User: What surface does this minibinder cover on its target, an ECF-subfamily RNA polymerase sigma factor from Lactobacillus?

Target: MRESEIIALFFARDEAALTSVQEDYGAYCSTIARNILADQEDVKECVNDTWLKAWETIPPNKPQSLLAYLGRITRNHAINMVRNQNRQKRAGNKYTVALDELGEAAAAADDNRELEGIGTSKLAEIINEFLEQLPKEKRIIFVRRYFYMDAVADIAASNGLTESSVKVSLMRMRRQLGRKLKEYRFI

Starting binder: QLPYDPNNPPAFLLPDPSDPGRVFVAVMDERGRVAATSIPADPSPSDSIAEAIAEGREQFAEWLRQ

Predicted starting complex, target first:
């Protein structure tokens, strides 16, 4: 069915809209949810909630792309579901954990908010120099944690280290990166 | 040694302290070199951390083709 015909069903408050989006977009939204959620029952819940959210917001919203609109709802809801789980156990969405740790470092440097902005090419130079200066073992720990978003427990096990040792190393390396960013007035 | 998927390169997000409405996306290539770009932070209910990462990876892929 054409996107315009499906959007018209939403505006007419015709529940065939829900059947149509499940048939035409269900596989797409499920793929998005599976990239974020590990549990298949959570994936099903997320996708079903996507349809209900579309029903509540179309109308008055009239998206130019139904594919993009439904995809955005699915991603946002999947991330929120993981965040709720993290409040209890800190499991699930690796991106949220890494951003929280880095966001805390940025907040601690708050008194430097008057610093001039820094370009993306300069940021890349700072990060590359920082990584090059790390001993190989520390560099692997940092890259696994923040670029690959591996869990601390998995990094520790793979390297024959304790979780506490890995956490201390990551804390020290975050402080090192923070000092380089301050030096170049990035934070 | 570390697995690398060119269609989904490793990346991390860094807040932009000069612009709270933006984040930097640092993407790593196969050789371990980092390139960075700036994308909007999630300042609206429709944006998400996962969407921001996907967008940054797409912008990085475009940058590599130049």
């Amino acid at each position: 069915m054409r996107e315009s015909e499906i959007i018209a069903l939403f505006f007419a408050r015709d529940e065939a809209a829900l059947t149509s989006v499940q048939e035409d977009y269900g596989a797409y939204c499920s793929t998005i949810a599976r990239n974020i959620l590990a549990d298949q029952e959570d994936v099903k819940e997320c996708v079903n909630d996507t349809w209900l959210k579309a029903w509540e917001t179309i109308p008055p919203n009239k998206p130019q792309s139904l594919l993009a609109y439904l995809g955005r709802i699915t991603r946002n809801h999947a991330i929120n579901m993981v965040r709720n789980q993290n409040r209890q156990k800190r499991a699930g969405n690796k991106y949220t954990v890494a951003l929280d740790e880095l966001g805390e470092a940025a907040a601690a440097a708050d008194d430097n908010r008057e610093l001039e902005g820094i370009g993306t090419s300069k940021l890349a130079e700072i990060i590359n120099e920082f990584l090059e200066q790390l001993p190989k073992e520390k560099r692997i720990i940092f890259v696994r944690r923040y670029f690959y978003m591996d869990a601390v427990a998995d990094i520790a096990a793979s390297n024959g280290l304790t979780e506490s040792s890995v956490k201390v190393s990551l804390m020290r390396m975050r402080r090192q990166l923070g000092r380089k960013l301050k030096e170049y007035r990035f934070i | 040694q570390l697995p690398y998927d060119p269609n989904n390169p490793p990346a991390f997000l860094l807040p932009d302290p000069s612009d709270p409405g933006r984040v930097f996306v640092a993407v790593m290539d196969e050789r371990g070199r980092v390139a960075a770009t700036s994308i909007p932070a999630d300042p609206s209910p429709s944006d998400s951390i996962a969407e921001a990462i996907a967008e940054g990876r797409e912008q990085f892929a475009e940058w590599l083709r130049q």

Reply: It covers a largely hydrophobic, helical surface. The binder's strands lie across target L99, L102, L123, I127 and F147, its opening loop reaches target V143 and Y148, and its helix meets target Y95. Every structure and binding effect described here is computed, not measured. Each design is built on, and compared with, the best so far, called the incumbent.

User: What does V34T/S48R do to the starting binder?

Reply: It is predicted to diminish binding greatly, so the start remains the incumbent. Binder V34, on the third strand, rests against target I127 and F147 and hydrogen-bonds through its backbone to N128, while S48 in the binder's helix has no stable partner. Threonine may be too polar for that patch, but this design yields no reliable structure, and neither replacement can be singled out.

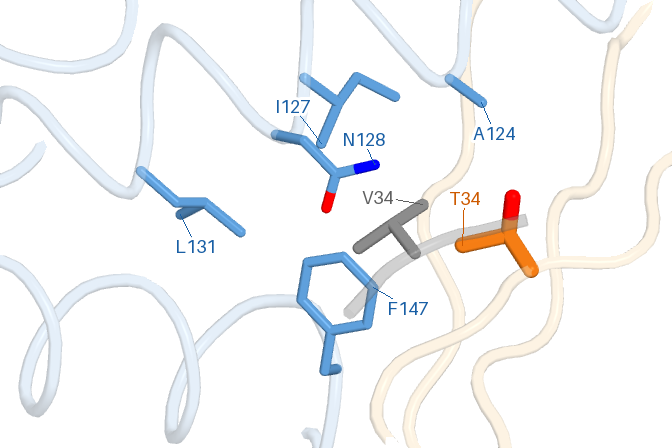
V34T laid onto the earlier pose, with the old side chain gray, the new one orange, and target residues including I127, N128 and F147 blue. Each close-up shows one of several predicted models, with close polar atoms joined by dashes; the discussion ignores those that don't recur across predictions.

User: How about F12M, on the first strand?

Reply: This design is predicted to bind more tightly and becomes the incumbent. Methionine keeps the phenylalanine's contacts with target L102, I127, Y146 and F147, and adds F142 as the binder resettles. A flexible hydrophobic chain may follow this pocket's shape better than a rigid ring.

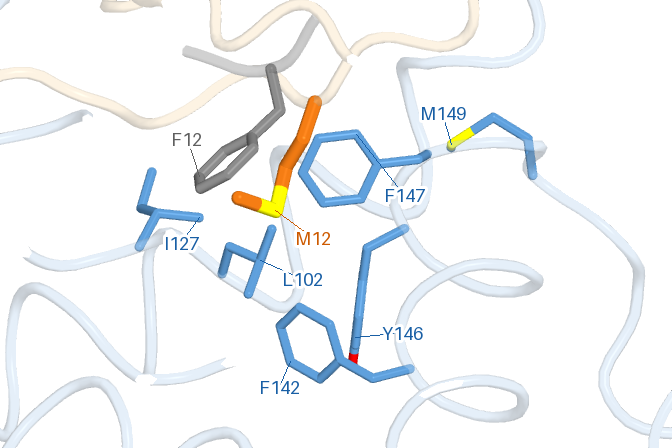
F12M among target L102, I127, F142, Y146 and F147.

User: And I49L, in the helix?

Reply: Predicted binding is essentially unchanged, and the incumbent stays. Isoleucine touches target Y95, whereas leucine meets T96 and L99 in an altered pose that also brings binder R33 against target N128. This looks like an even trade of contacts.

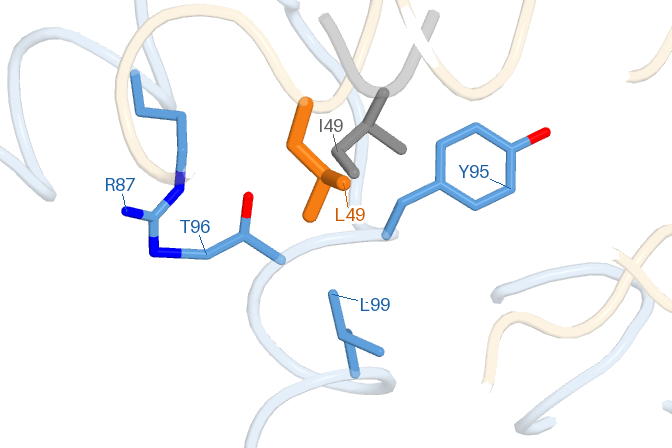
I49L near target Y95, T96 and L99, with the old binder laid onto the new pose.

User: What happens with R33V, on the third strand?

Reply: It gives a predicted loss and is set aside. Arginine only grazes target N128, while valine contacts A124, I127, N128 and F147 and makes a backbone hydrogen bond to N128. However, the binder moves, and its V34 gives up both target I127 and its own bond to N128. The new valine seems to displace its neighbour instead of adding a second anchor.

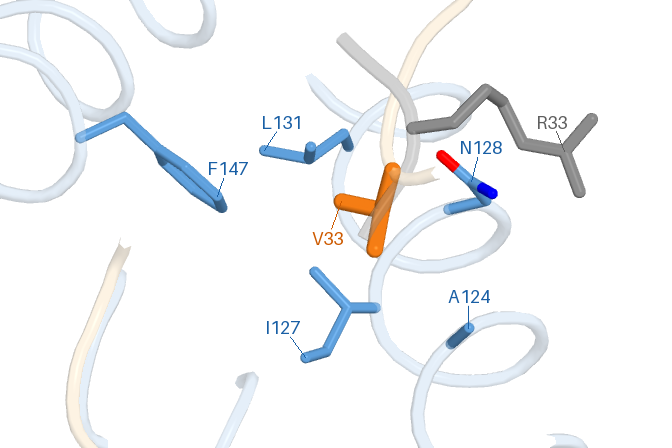
R33V beside target A124, I127, N128 and F147, with the old binder laid onto the new pose.

User: What about M12F/F24L?

Reply: This is expected to be a much weaker binder, so neither replacement is kept. In the changed pose, the restored phenylalanine reaches only target I127 and F147. On the second strand, leucine keeps target L123 but exchanges T120 for F186, and binder L13 leaves target L99. Undoing the methionine probably costs something, though the share due to F24L is not isolated.

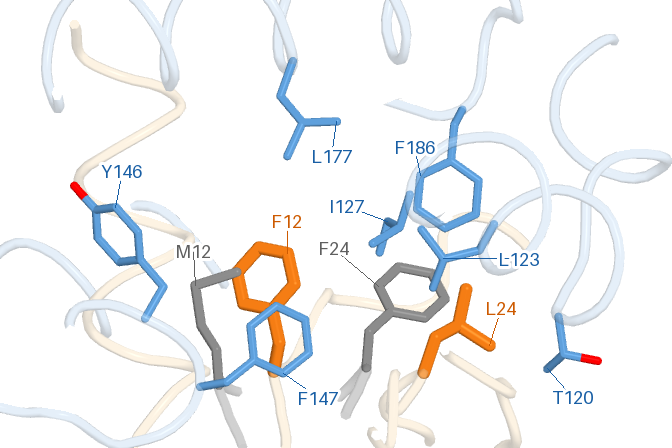
M12F/F24L with target T120, L123, I127, F147 and F186, the old binder laid onto the new pose.

User: How does T37F, on the third strand, fare?

Reply: It is predicted to boost binding and joins M12 in the incumbent. Both threonine and phenylalanine merely brush target T120, so local contacts do not explain the result. The binder repositions and its R33 forms a salt bridge with target E132, suggesting an indirect effect.

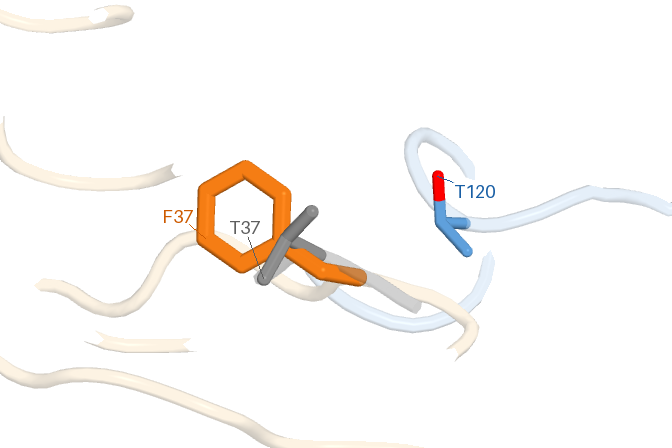
T37F next to target T120.

User: What does A36Q do, one position earlier?

Reply: The design is predicted to bind more weakly, and alanine stays. Alanine sits against target T120, L123 and A124. Glutamine leaves T120, reaches target L115 and hydrogen-bonds to S121, but the binder moves, separating its F24 from target T120 and its S18 from target E116. The longer side chain probably crowds a closely fitting spot.

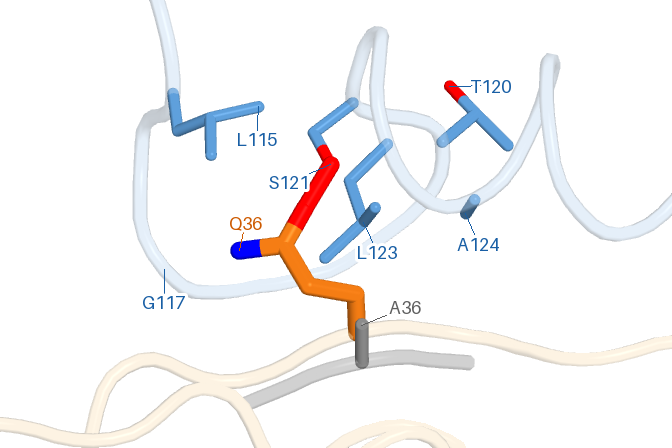
A36Q among target L115, T120, S121, L123 and A124.

User: And M12R/L14F, both on the first strand?

Reply: The predicted loss is large, and the incumbent holds. Arginine hydrogen-bonds to the backbone of target L99 but lacks methionine's contacts with I127, F142 and Y146. Phenylalanine keeps target L123 and swaps L102 for I127, while in the altered pose binder L13 and P15 lose target Y95 and L99, respectively. A charge plausibly suits this oily pocket poorly, although the added ring may also contribute.

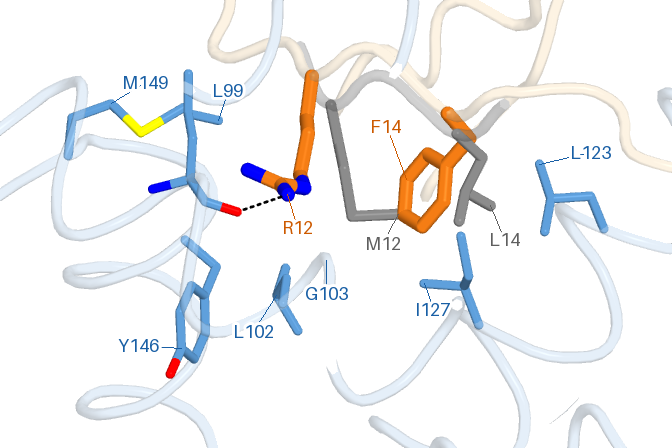
M12R/L14F near target L99, L102, L123 and I127, with the old binder laid onto the new pose.

User: What comes of M28H/R33V?

Reply: A far weaker binder is expected, so the pair is dropped. In the incumbent, M28 on the second strand lies against target V143 and F147, and binder R33 pairs with target E132. The replacements make a hydrophobic contact more polar and remove a charge. Either could matter, but the modelled arrangement is too uncertain to assign new contacts.

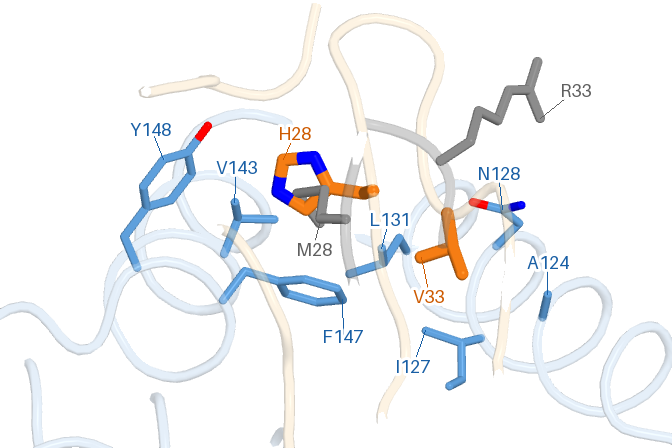
M28H/R33V with target I127, N128, V143 and F147.

User: And F24S/R33V?

Reply: This pair is predicted to diminish binding sharply and is not retained. Binder F24 spans target L115, T120 and L123, whereas serine scarcely reaches L123. Valine forfeits the salt bridge and, as the binder moves, again takes over target I127 and the N128 hydrogen bond from binder V34. Losing the ring probably compounds the cost of R33V, though F24S is not seen alone.

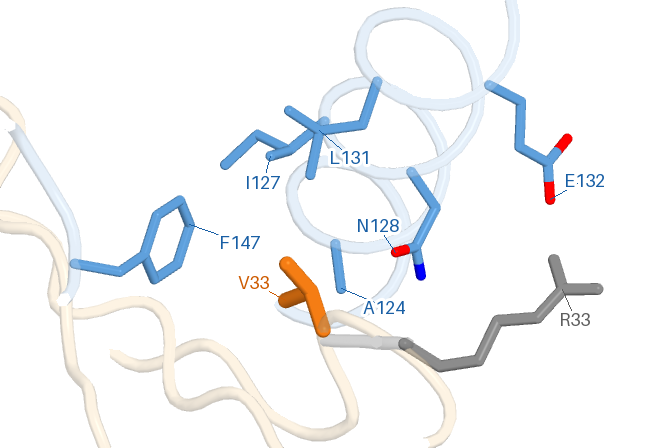
R33V beside target I127, N128, E132 and F147.

User: What does M28V do?

Reply: It is predicted to bind more weakly, so methionine remains. Valine still touches target F147 but no longer V143, and a new contact between binder V34 and target N128 apparently does not compensate. This site seems to need reach as well as hydrophobicity.

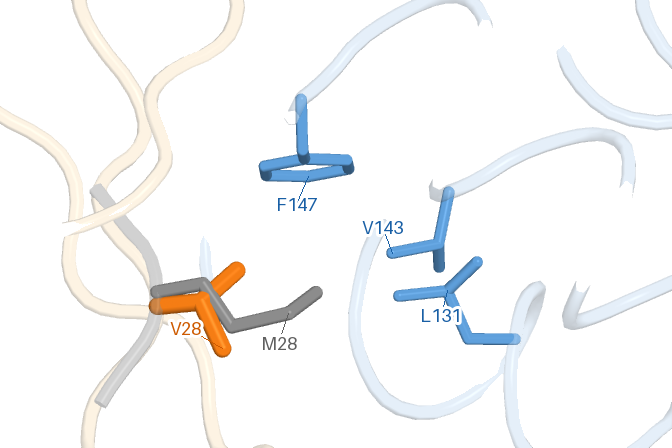
M28V facing target L131, V143 and F147.

User: How about P17F, in the loop after the first strand?

Reply: The prediction is about level, leaving the incumbent in place. Proline contacts target L115, and phenylalanine adds G103 and A106, while the salt bridge from binder R33 to target E132 disappears. These changes may cancel, or neither may count for much.

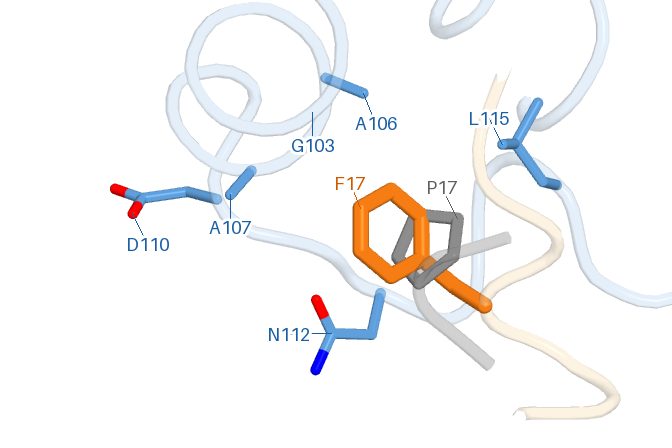
P17F near target G103, A106 and L115.

User: What is the effect of S46D/I49L, in the helix?

Reply: It brings a predicted gain, and both replacements enter the incumbent. Serine touches target G92 and hydrogen-bonds to N93. Aspartate instead lies against target N93 and Y95, hydrogen-bonding to the backbone of Y95 and T96 and to the T96 side chain. Leucine adds target T96 to isoleucine's Y95 and L99, and binder A50 now meets Y95 too.

A carboxylate suits the exposed backbone amides near the start of a target helix. Since I49L alone is neutral in an earlier design, aspartate is the likelier contributor, but the two may cooperate.

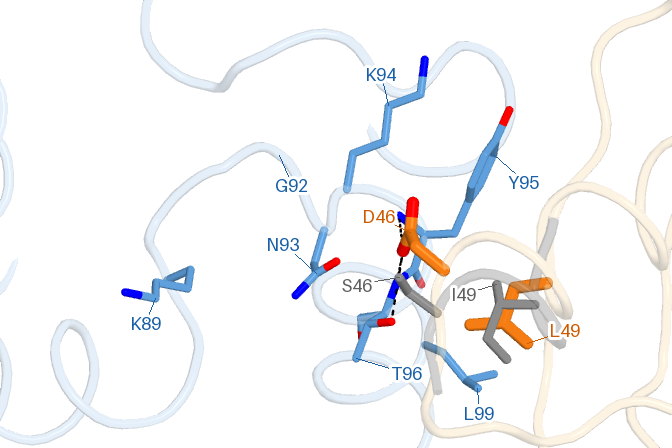
S46D/I49L against target G92, N93, Y95, T96 and L99.

User: And Q1L, at the binder's amino terminus?

Reply: Predicted binding hardly changes, and the incumbent keeps glutamine. Either side chain only skims target K136, so this position probably has little to work with.

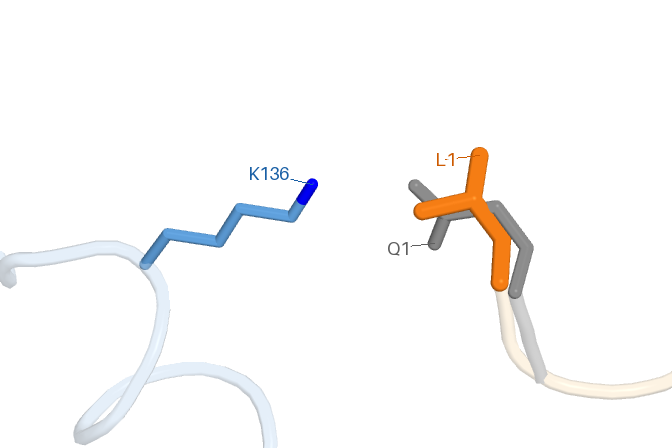
Q1L near target K136.

User: What happens with L13W, on the first strand?

Reply: This design is expected to be a weaker binder and is passed over. Leucine rests on target Y95, while tryptophan loses that contact and makes only glancing ones with L102 and M149. The binder also moves, loosening its P15 from target G103 and its D46 from target N93. The large ring may not fit where leucine does.

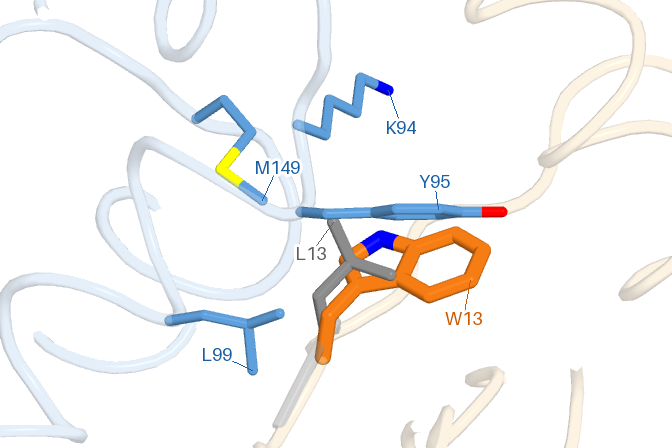
L13W with target K94, Y95, L99 and M149.

User: How does V34W, on the third strand, fare?

Reply: It is predicted to bind far more weakly, so valine stays. Valine nestles against target A124, I127 and F147, with a backbone hydrogen bond to N128. Tryptophan keeps A124 and makes a hydrogen bond to N128, but loses I127 and F147. Binder F24 also loses target T120, and binder M28 loses target V143, suggesting that the bulk disturbs neighbouring parts of the interface.

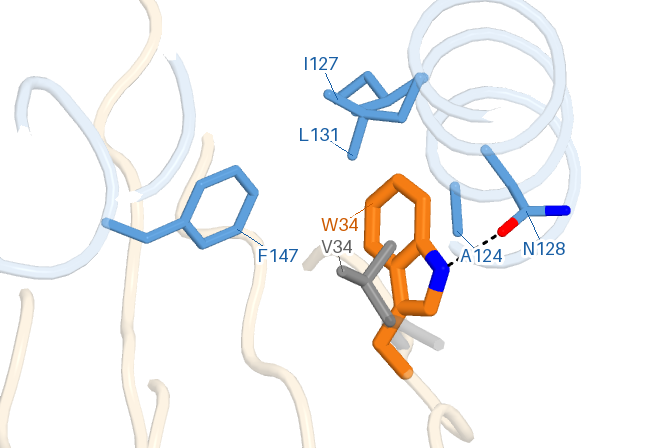
V34W among target A124, I127, N128 and F147.

User: Which design is best overall?

Reply: The one carrying F12M/T37F/S46D/I49L. It is predicted to bind far more tightly than the start, and its interface is modelled with confidence.

Final binder: QLPYDPNNPPAMLLPDPSDPGRVFVAVMDERGRVAAFSIPADPSPDDSLAEAIAEGREQFAEWLRQ

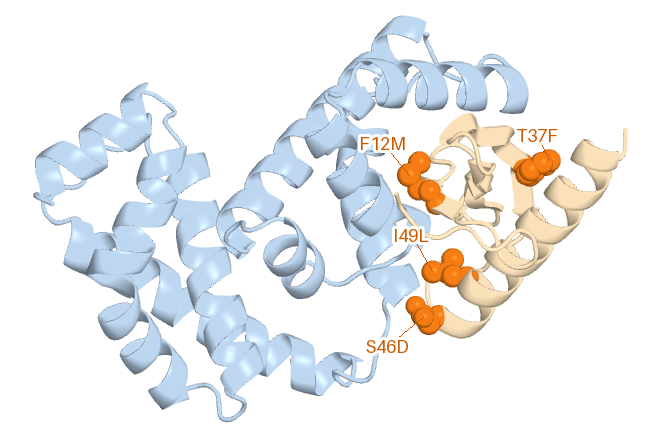
The whole final complex, with the target pale blue, the binder pale orange and the side chains of F12M/T37F/S46D/I49L as orange spheres.

User: So what does this target want from a binder?

Reply: The predictions favor hydrophobic side chains sized to each site along the binder's strands. That means flexible methionine at 12 for the pocket around target F142 and Y146, and methionine at 28 to reach target V143. It also means compact valine at 34 against target I127 and F147, small alanine at 36, leucine at 13, and probably phenylalanine at 24 over target T120 and L123.

Around that core, they favor backbone hydrogen bonds from binder P3, A11 and V34 to target Y148, F147 and N128, respectively, and binder D46 together with L49 at target Y95 and T96. Arginine is preferred to valine at binder position 33, though its salt bridge appears dispensable, and phenylalanine is preferred to threonine at 37 for no clear local reason.

The predictions argue against bulk at binder positions 13, 34 and 36, a shorter side chain at 28 and, less certainly because those replacements come in pairs, charge or polarity in the hydrophobic core. Added contacts are a poor guide to predicted binding when they dislodge those the binder already makes.